# Tuning a nanobody against an Asgard GTP-binding protein

The target is a GTP-binding protein from the Asgard group, possibly a single domain of it: MSVFGTVKIVLLGDSATGKTTLKRSFMGLHLEEVYMSTLGVDLASHKHVDEDIEITFQIWDLGGQTEYKKLRKKQYVGSEGGLLVFDKSRPETFASLSNWLNEVNSSLKNRIPVYILGNKDDLMEEQQNMLLDTQARSFLNENKGRYEYLDLIDYYSTCALTGSNVNDAFLDLGRIIMRKKSDAMKI

The starting binder was a nanobody: QVQLVESGGGLVQAGGSLRLSCAASRRTDGIKAMAWFRQAPGKEREFVAKIFWRSGYTTYGDSVKGRFTISRDKGKNTVYLQMDSLKPEDTAVYYCAASTGLFVTRLEEDYDYWGQGTQVTVSS

Computed backbone of the complex, before any changes:
Amino acid sequence: MSVFGTVKIVLLGDSATGKTTLKRSFMGLHLEEVYMSTLGVDLASHKHVDEDIEITFQIWDLGGQTEYKKLRKKQYVGSEGGLLVFDKSRPETFASLSNWLNEVNSSLKNRIPVYILGNKDDLMEEQQNMLLDTQARSFLNENKGRYEYLDLIDYYSTCALTGSNVNDAFLDLGRIIMRKKSDAMKI
Amino acid sequence: QVQLVESGGGLVQAGGSLRLSCAASRRTDGIKAMAWFRQAPGKEREFVAKIFWRSGYTTYGDSVKGRFTISRDKGKNTVYLQMDSLKPEDTAVYYCAASTGLFVTRLEEDYDYWGQGTQVTVSS
């Protein structure tokens, strides 16, 4: 029996954290060697078929700069999940995570799952990677239950350029959204 | 009604290898994914690896990626965990888990059936 569904997800995070490259890596597209800032909104659609599931991902890649805040808030409405990205090589992007969560939460009316991604793990030495992963998981745990409209689900360390953990992050988010939809229809 | 029985645990020196097995009793046509979790003393249960039964698609926890390999033998209704380059930090009770749901991630609540666990101890 095949299950079909469409999931709308938003990519969040400071400029040049690799949101667009993560999206392209998931879609199997050609990747630039240099991370670039997204101007405004970049919408993509990608279909994943696995087991007896077909999930169409509608991916809103939102520009991270301050001047796009109003545009971003328009796109949060109707979002069903989020990927919140920071750059492991740039500590200020990790420090910004609370601001992003506040912005998204203030714009929602329904609870959505959110994953946190620590991107560019290829730029970090193993010990630094492990420390940042621990800090990110602590941040996740400390903020669970803090937001009325955000379920902080899990953390992935990613490298958009090599594809490390990229598919797992998108697919697990998509599966949680689909489970939520499936459970609601059974009731 | 699925029962999961783990085997293959034991004591091994750091750098060594160990292979765990988990046999499902029957009716695996309803099982969509199988996984290994582990729990060290005083810690929360941790995702290790999962495999989707039909496709063979695998996912690994960050701490074991590159060292552990999950596989399955459909004919024997069995999933395996090959553990190489073992470290003292890998010491834990390893649990086999199975899900009949299609929307399986690495969260514990996604899994419907659990084995009793097998102890793996890695000495330094």

Residues are numbered sequentially along each chain, without an antibody numbering scheme.

The site centered on a helical stretch of the target carrying acidic D168 and D172, basic R175 and R179, and hydrophobic I176 and M178. Beside it lay an acidic loop (D50, E51, D52) and the strand residues V3, I53 and Y156. The nanobody's CDR2 met the acidic loop and part of the helix, while CDR3 lay across the helix and neighboring strands.

All structures and outcomes here were computed from models of the interface, and none was measured. Each round altered the best design so far, called the reference, and was compared with it.

## Round 1: T59->S

The binder's T59, in CDR2, rested against the target's D168. Shortening it to serine improved predicted binding, and this variant became the reference.

S59 formed a hydrogen bond to D168, perhaps because losing the methyl group let its hydroxyl turn toward the carboxylate. Contacts also shifted elsewhere: the binder's framework gained hydrogen bonds, while its R106 lost a salt bridge to the target's D154.

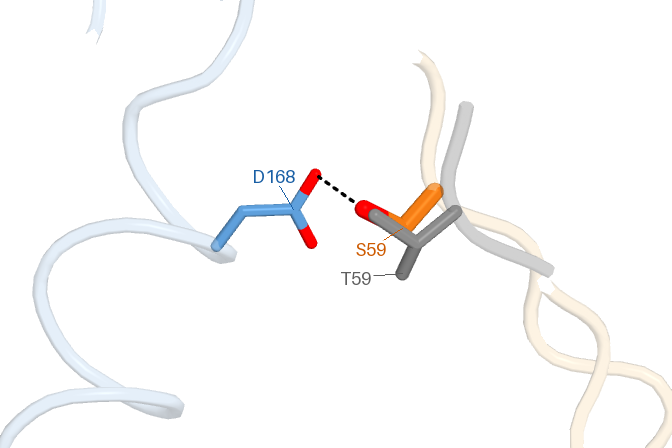
T59->S beside the target's D168, with the old side chain in gray, the new one in orange and the target in blue. Only one of the repeated predictions is pictured each time, with dashes for its possible hydrogen bonds; a bond that most other predictions lack is treated as absent in the text.

## Round 2: Y57->E and L102->I

In CDR2, Y57 hydrogen-bonded to the target's D168, and in CDR3, L102 leaned on the target's V3 and D52. The double variant was predicted to bind more tightly, so both substitutions were carried forward.

E57 formed a salt bridge with the target's R175, though it also sat near the like charges of D50 and D168. I102 kept leucine's contacts. Because the two came together, neither can be given the credit.

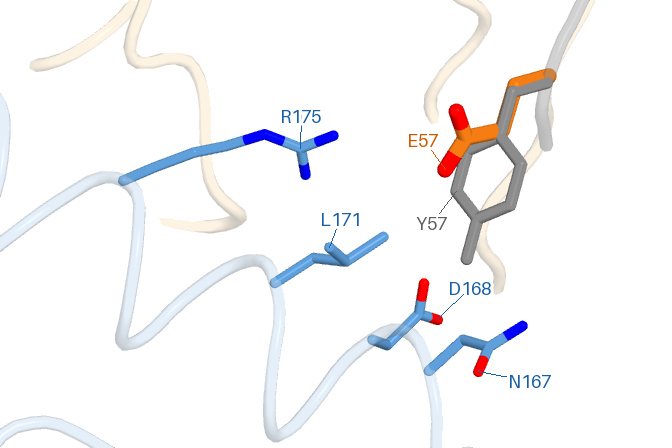
Y57->E with the target's N167, D168, L171 and R175.

## Round 3: E57->V

Valine next replaced the binder's E57, which lay between the target's attractive R175 and repulsive D50 and D168. Predicted binding was essentially unchanged, and the reference kept its glutamate.

V57 had no consistent contact with the target. The glutamate's attraction and repulsion may have roughly cancelled.

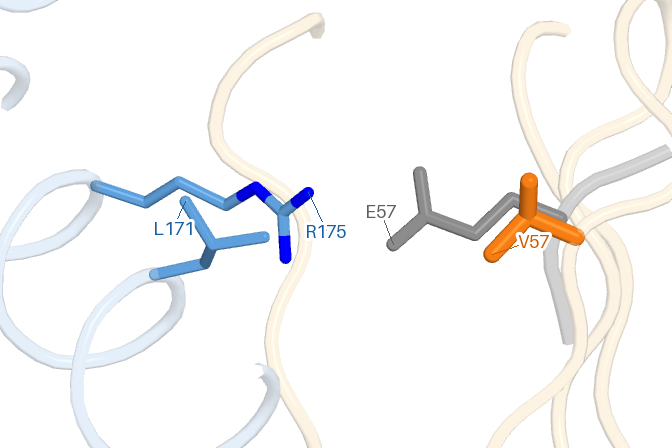
E57->V with the target's L171 and R175.

## Round 4: V104->R

V104 in CDR3 only grazed the target's D172 and R175. With arginine there, predicted binding was sharply reduced.

R104 did form salt bridges with the target's D50 and D52, but the binder's T105 lost its contact with D172, and E57 its bridge to R175. Accommodating the long side chain probably cost more than the new charge pairs returned.

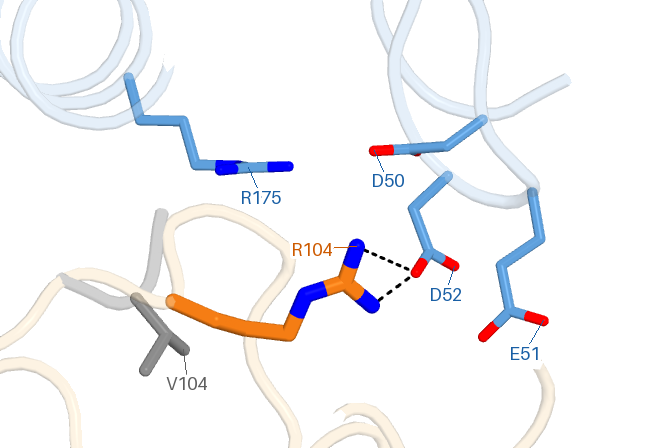
V104->R with the target's D50, E51, D52 and R175.

## Round 5: F103->Y

F103, also in CDR3, nestled among the target's V3, I53, R175, M178, R179 and S182. Tyrosine left predicted binding about the same and was not adopted.

Y103 retained most of those neighbors, and its backbone hydrogen-bonded to R179. The patch seems to accept either aromatic ring, with little to gain from a hydroxyl.

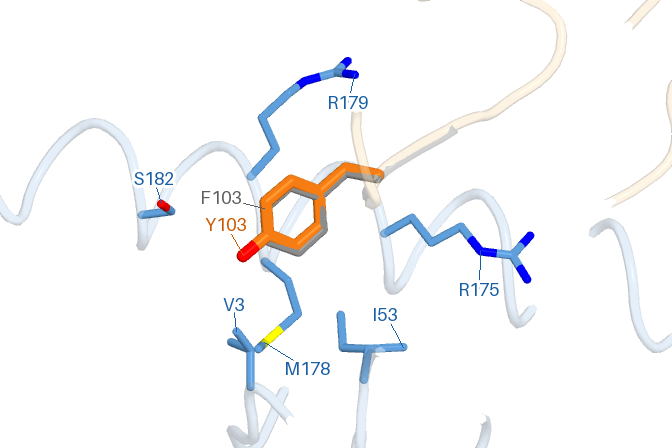
F103->Y with the target's V3, I53, R175, M178, R179 and S182.

## Round 6: T105->L

The binder's T105 sat against D172 and I176 on the target's helix. The leucine variant was predicted to bind much more weakly.

L105 touched the same residues, but the binder's I102 lost the target's V3, and its L107 lost I153. The extra bulk likely nudged CDR3 away from the surface.

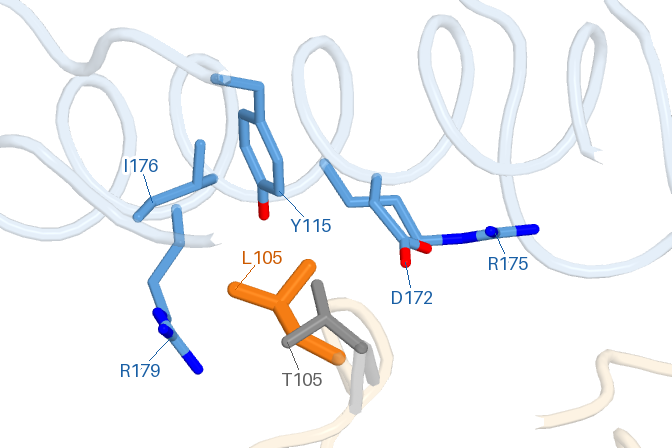
T105->L with the target's Y115, D172, R175, I176 and R179.

## Round 7: D110->S

D110 in CDR3 made a salt bridge with the target's R179. Substituting serine reduced predicted binding.

Short and uncharged, S110 scarcely reached R179, and the binder's E57 also lost its bridge to R175. The missing charge pair at R179 is the simplest explanation.

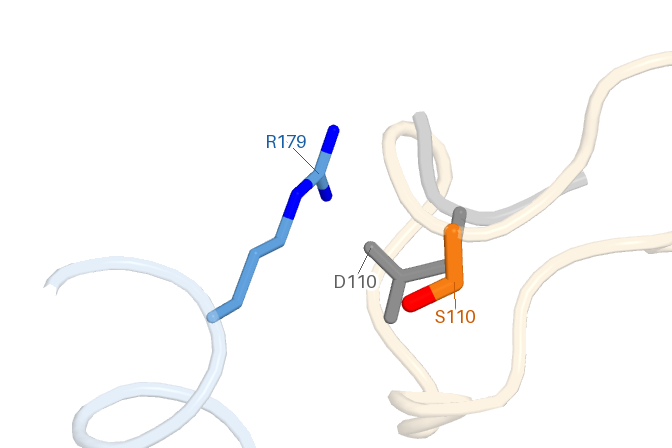
D110->S beside the target's R179.

## Round 8: Y111->W

Y111 in CDR3 had no lasting contact with the target. Predicted binding improved with tryptophan, and the variant became the new reference.

W111 made no lasting contact either. Over in CDR2, R54 traded a salt bridge with the target's E51 for a hydrogen bond to its backbone, and S55 settled against the target's D50. The contacts do not explain the gain, though the larger ring might support the shape of CDR3.

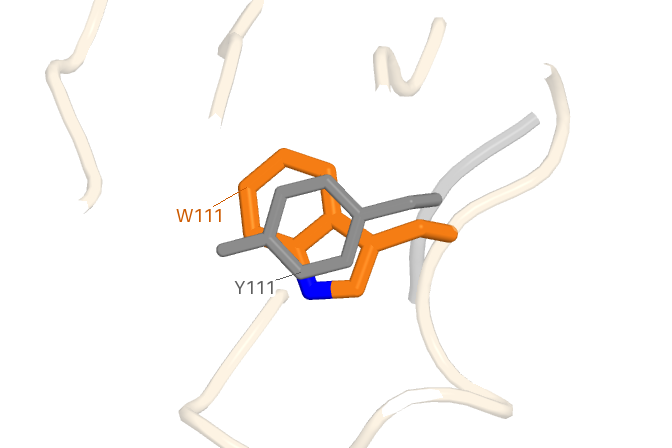
Y111->W, with no target residue close enough to be drawn.

## Round 9: F103->M

The binder's F103 now lay against the target's V3, R175, M178 and R179, with a backbone hydrogen bond to R179. The methionine variant was predicted to bind more weakly.

M103 preserved all of these contacts, so the loss may reflect their quality. A flexible chain offers less flat surface than the rigid ring of phenylalanine or tyrosine.

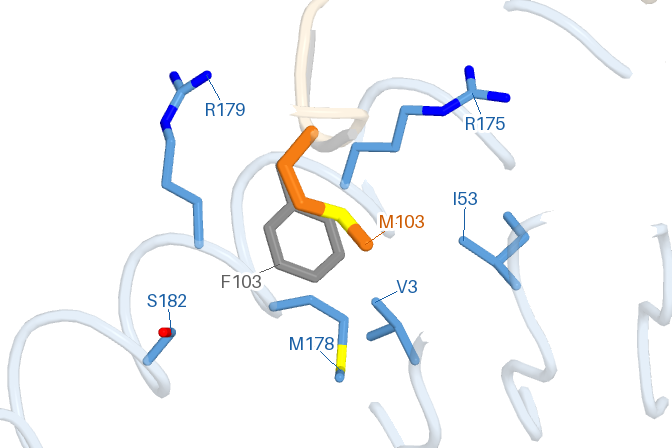
F103->M with the target's V3, I53, R175, M178, R179 and S182.

## Round 10: V104->I

The binder's V104, lightly brushing the target's D172, R175 and R179, was enlarged to isoleucine. This reduced predicted binding.

I104 still only skimmed the helix, while CDR2 gained some salt bridges and lost the R54 and S55 contacts acquired in round 8. Together with the arginine result, this suggests little room for anything larger than valine.

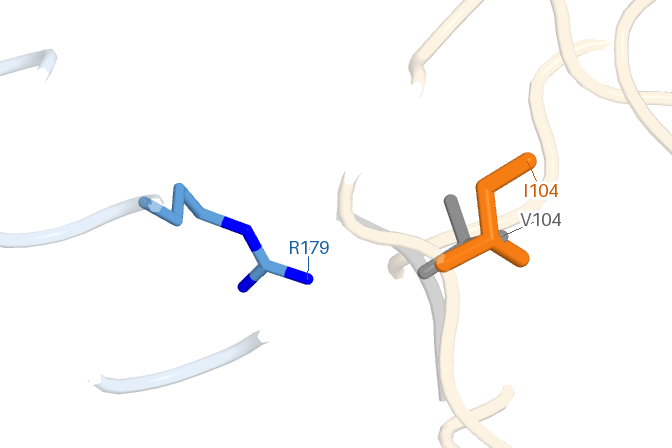
V104->I near the target's R179.

## Round 11: S55->H

S55 in CDR2 touched the target's D50. Histidine made no clear difference to predicted binding, so serine stayed.

H55 lay against D50 and E51 and hydrogen-bonded to D52, yet these additions brought no net benefit. Polar contacts along an acidic loop may do little more than replace those with water.

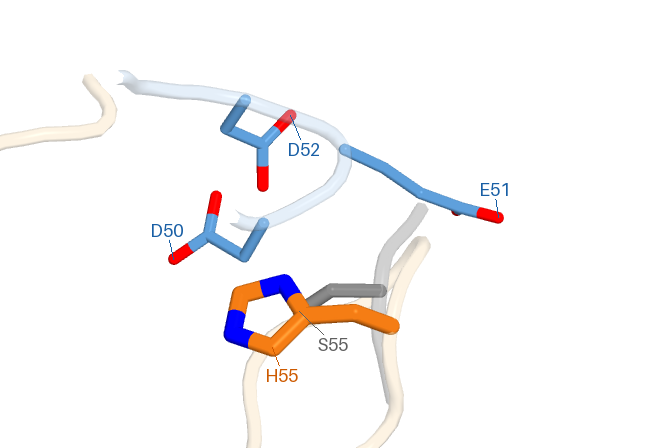
S55->H with the target's D50, E51 and D52.

## Round 12: R54->Y and R106->Y

R54 in CDR2 rested on the target's E51 and hydrogen-bonded to its backbone. R106 in CDR3 lay against the target's Y156, with a hydrogen bond to N165 and a salt bridge to D168. Turning both into tyrosine greatly reduced predicted binding.

The variant could not be placed on the target with confidence, so its contacts are unknown. Removing positive charges that faced acidic residues is a plausible cause, but the two effects cannot be separated.

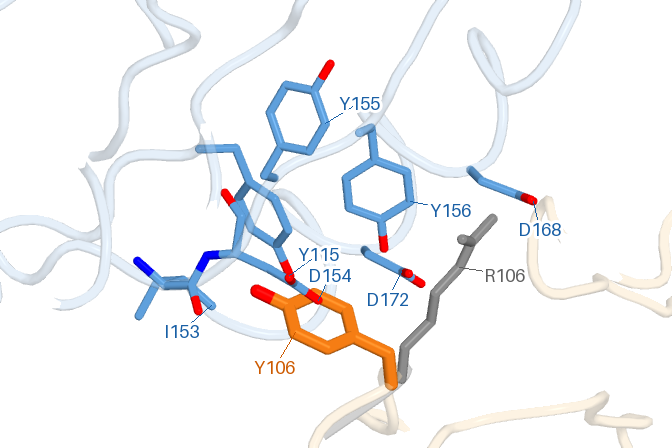
R106->Y, with the variant laid onto the earlier design's pose, beside the target's Y115, I153, D154, Y155, Y156, D168 and D172.

## Round 13: F52->R and D110->W

F52 in CDR2 leaned on the target's R175, while the binder's D110 paired with R179. With both substituted, the design was predicted to bind far more weakly.

R52 bridged to the target's D50 but brought a positive charge close to R175. W110 lay against I176 and R179 without the salt bridge. Either could be responsible, although round 7 had already suggested that losing the aspartate is costly.

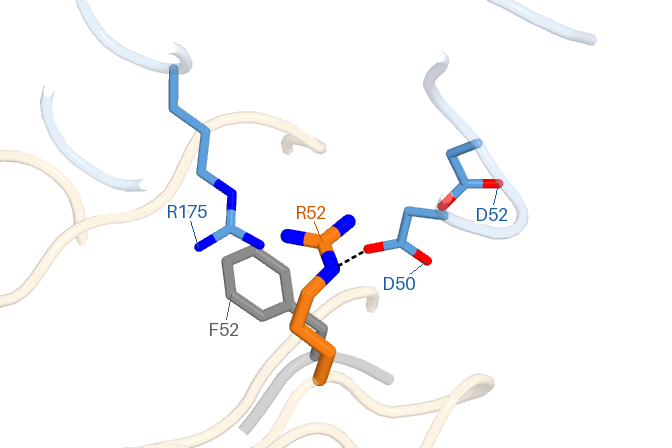
F52->R with the target's D50, D52 and R175.

## Round 14: F103->R

Arginine replaced the binder's F103 amid the target's V3, R175, M178 and R179. Predicted binding fell steeply.

R103 touched I176 and R179, giving up the other neighbors and the backbone hydrogen bond. A positive side chain is probably ill suited to a patch made of hydrophobic residues and the stems of arginines.

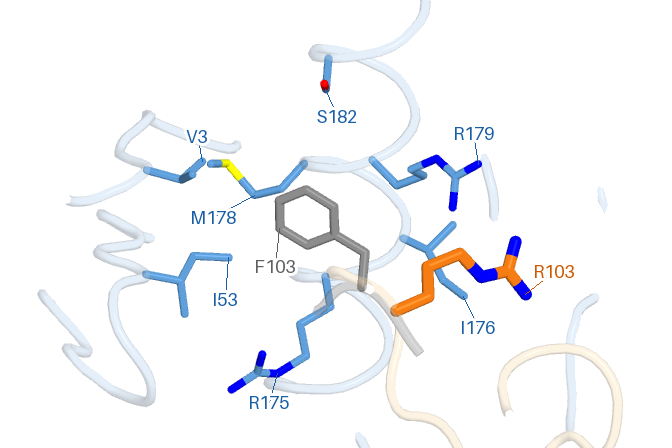
F103->R with the target's V3, I53, R175, I176, M178, R179 and S182.

## Round 15: F52->D

The binder's F52, which lay against the target's R175, was changed alone to aspartate. Predicted binding was strongly reduced.

The aspartate formed no salt bridge with R175 and instead sat near the target's own D52, a like charge. Since the arginine-containing variant also fared poorly, this spot between opposite charges seems to suit a neutral ring.

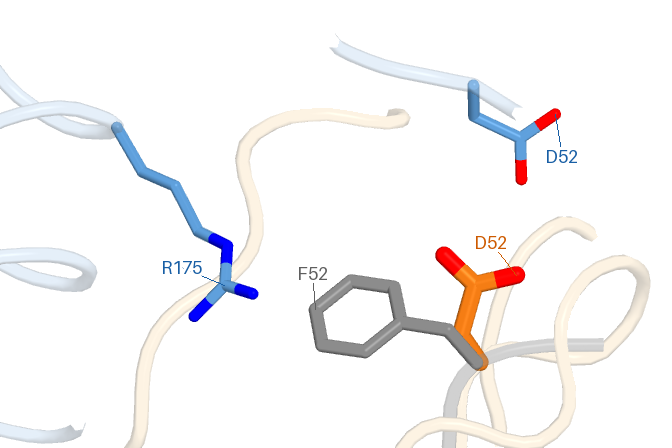
The binder's F52->D with the target's D52 and R175.

## Round 16: T105->G

Glycine removed the side chain of the binder's T105, which touched the target's D172 and I176. The result was predicted to bind much more weakly.

G105 lost I176 and only grazed D172. It probably left a gap and loosened the loop, whereas leucine had seemed too large for the same space.

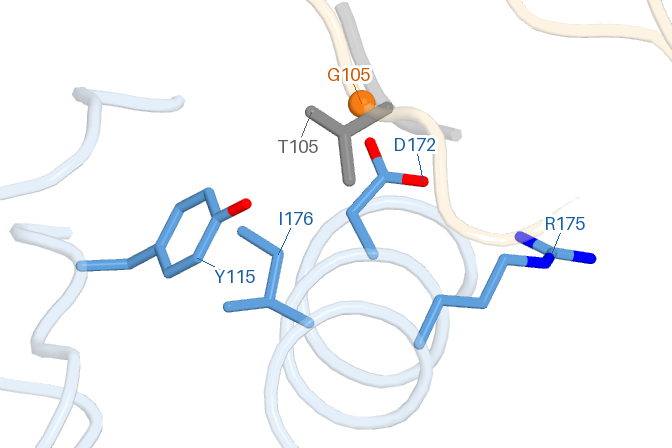
T105->G with the target's Y115, D172, R175 and I176.

## The final design

The best design overall came from round 8 and carried Y57->E, T59->S, L102->I and Y111->W. It was predicted to bind far more tightly than the starting nanobody, with a confidently modelled interface.

Its sequence: QVQLVESGGGLVQAGGSLRLSCAASRRTDGIKAMAWFRQAPGKEREFVAKIFWRSGETSYGDSVKGRFTISRDKGKNTVYLQMDSLKPEDTAVYYCAASTGIFVTRLEEDWDYWGQGTQVTVSS

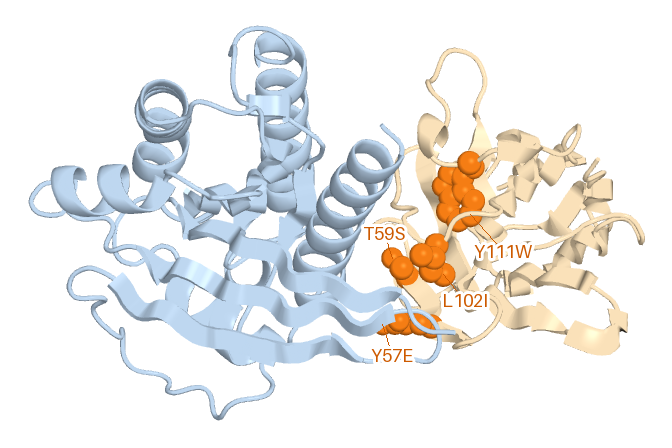
The final complex, with the target in pale blue, the binder in pale orange and the side chains that differ from the start as orange spheres.

## What this target wants from a binder

The predictions favor a close fit along the target's helix. That means an aromatic ring at binder position 103 against M178, R175 and R179, a residue as small as valine at 104, and one the size of threonine at 105 against D172 and I176. Phenylalanine at 52 is favored for covering the target's R175.

Around this core, the models prefer aspartate at binder position 110 opposite the target's R179, and serine at 59 opposite D168. The binder's R54 and R106 look worth keeping, though they were only tested together. Tryptophan at 111 helped without a direct contact, while positions 55 and 57 tolerated the alternatives tried.

The predictions argue against charge at binder positions 52 and 103, added bulk at 104 or 105, and glycine at 105. New salt bridges to the target's acidic loop were no substitute for the modelled fit against its helix.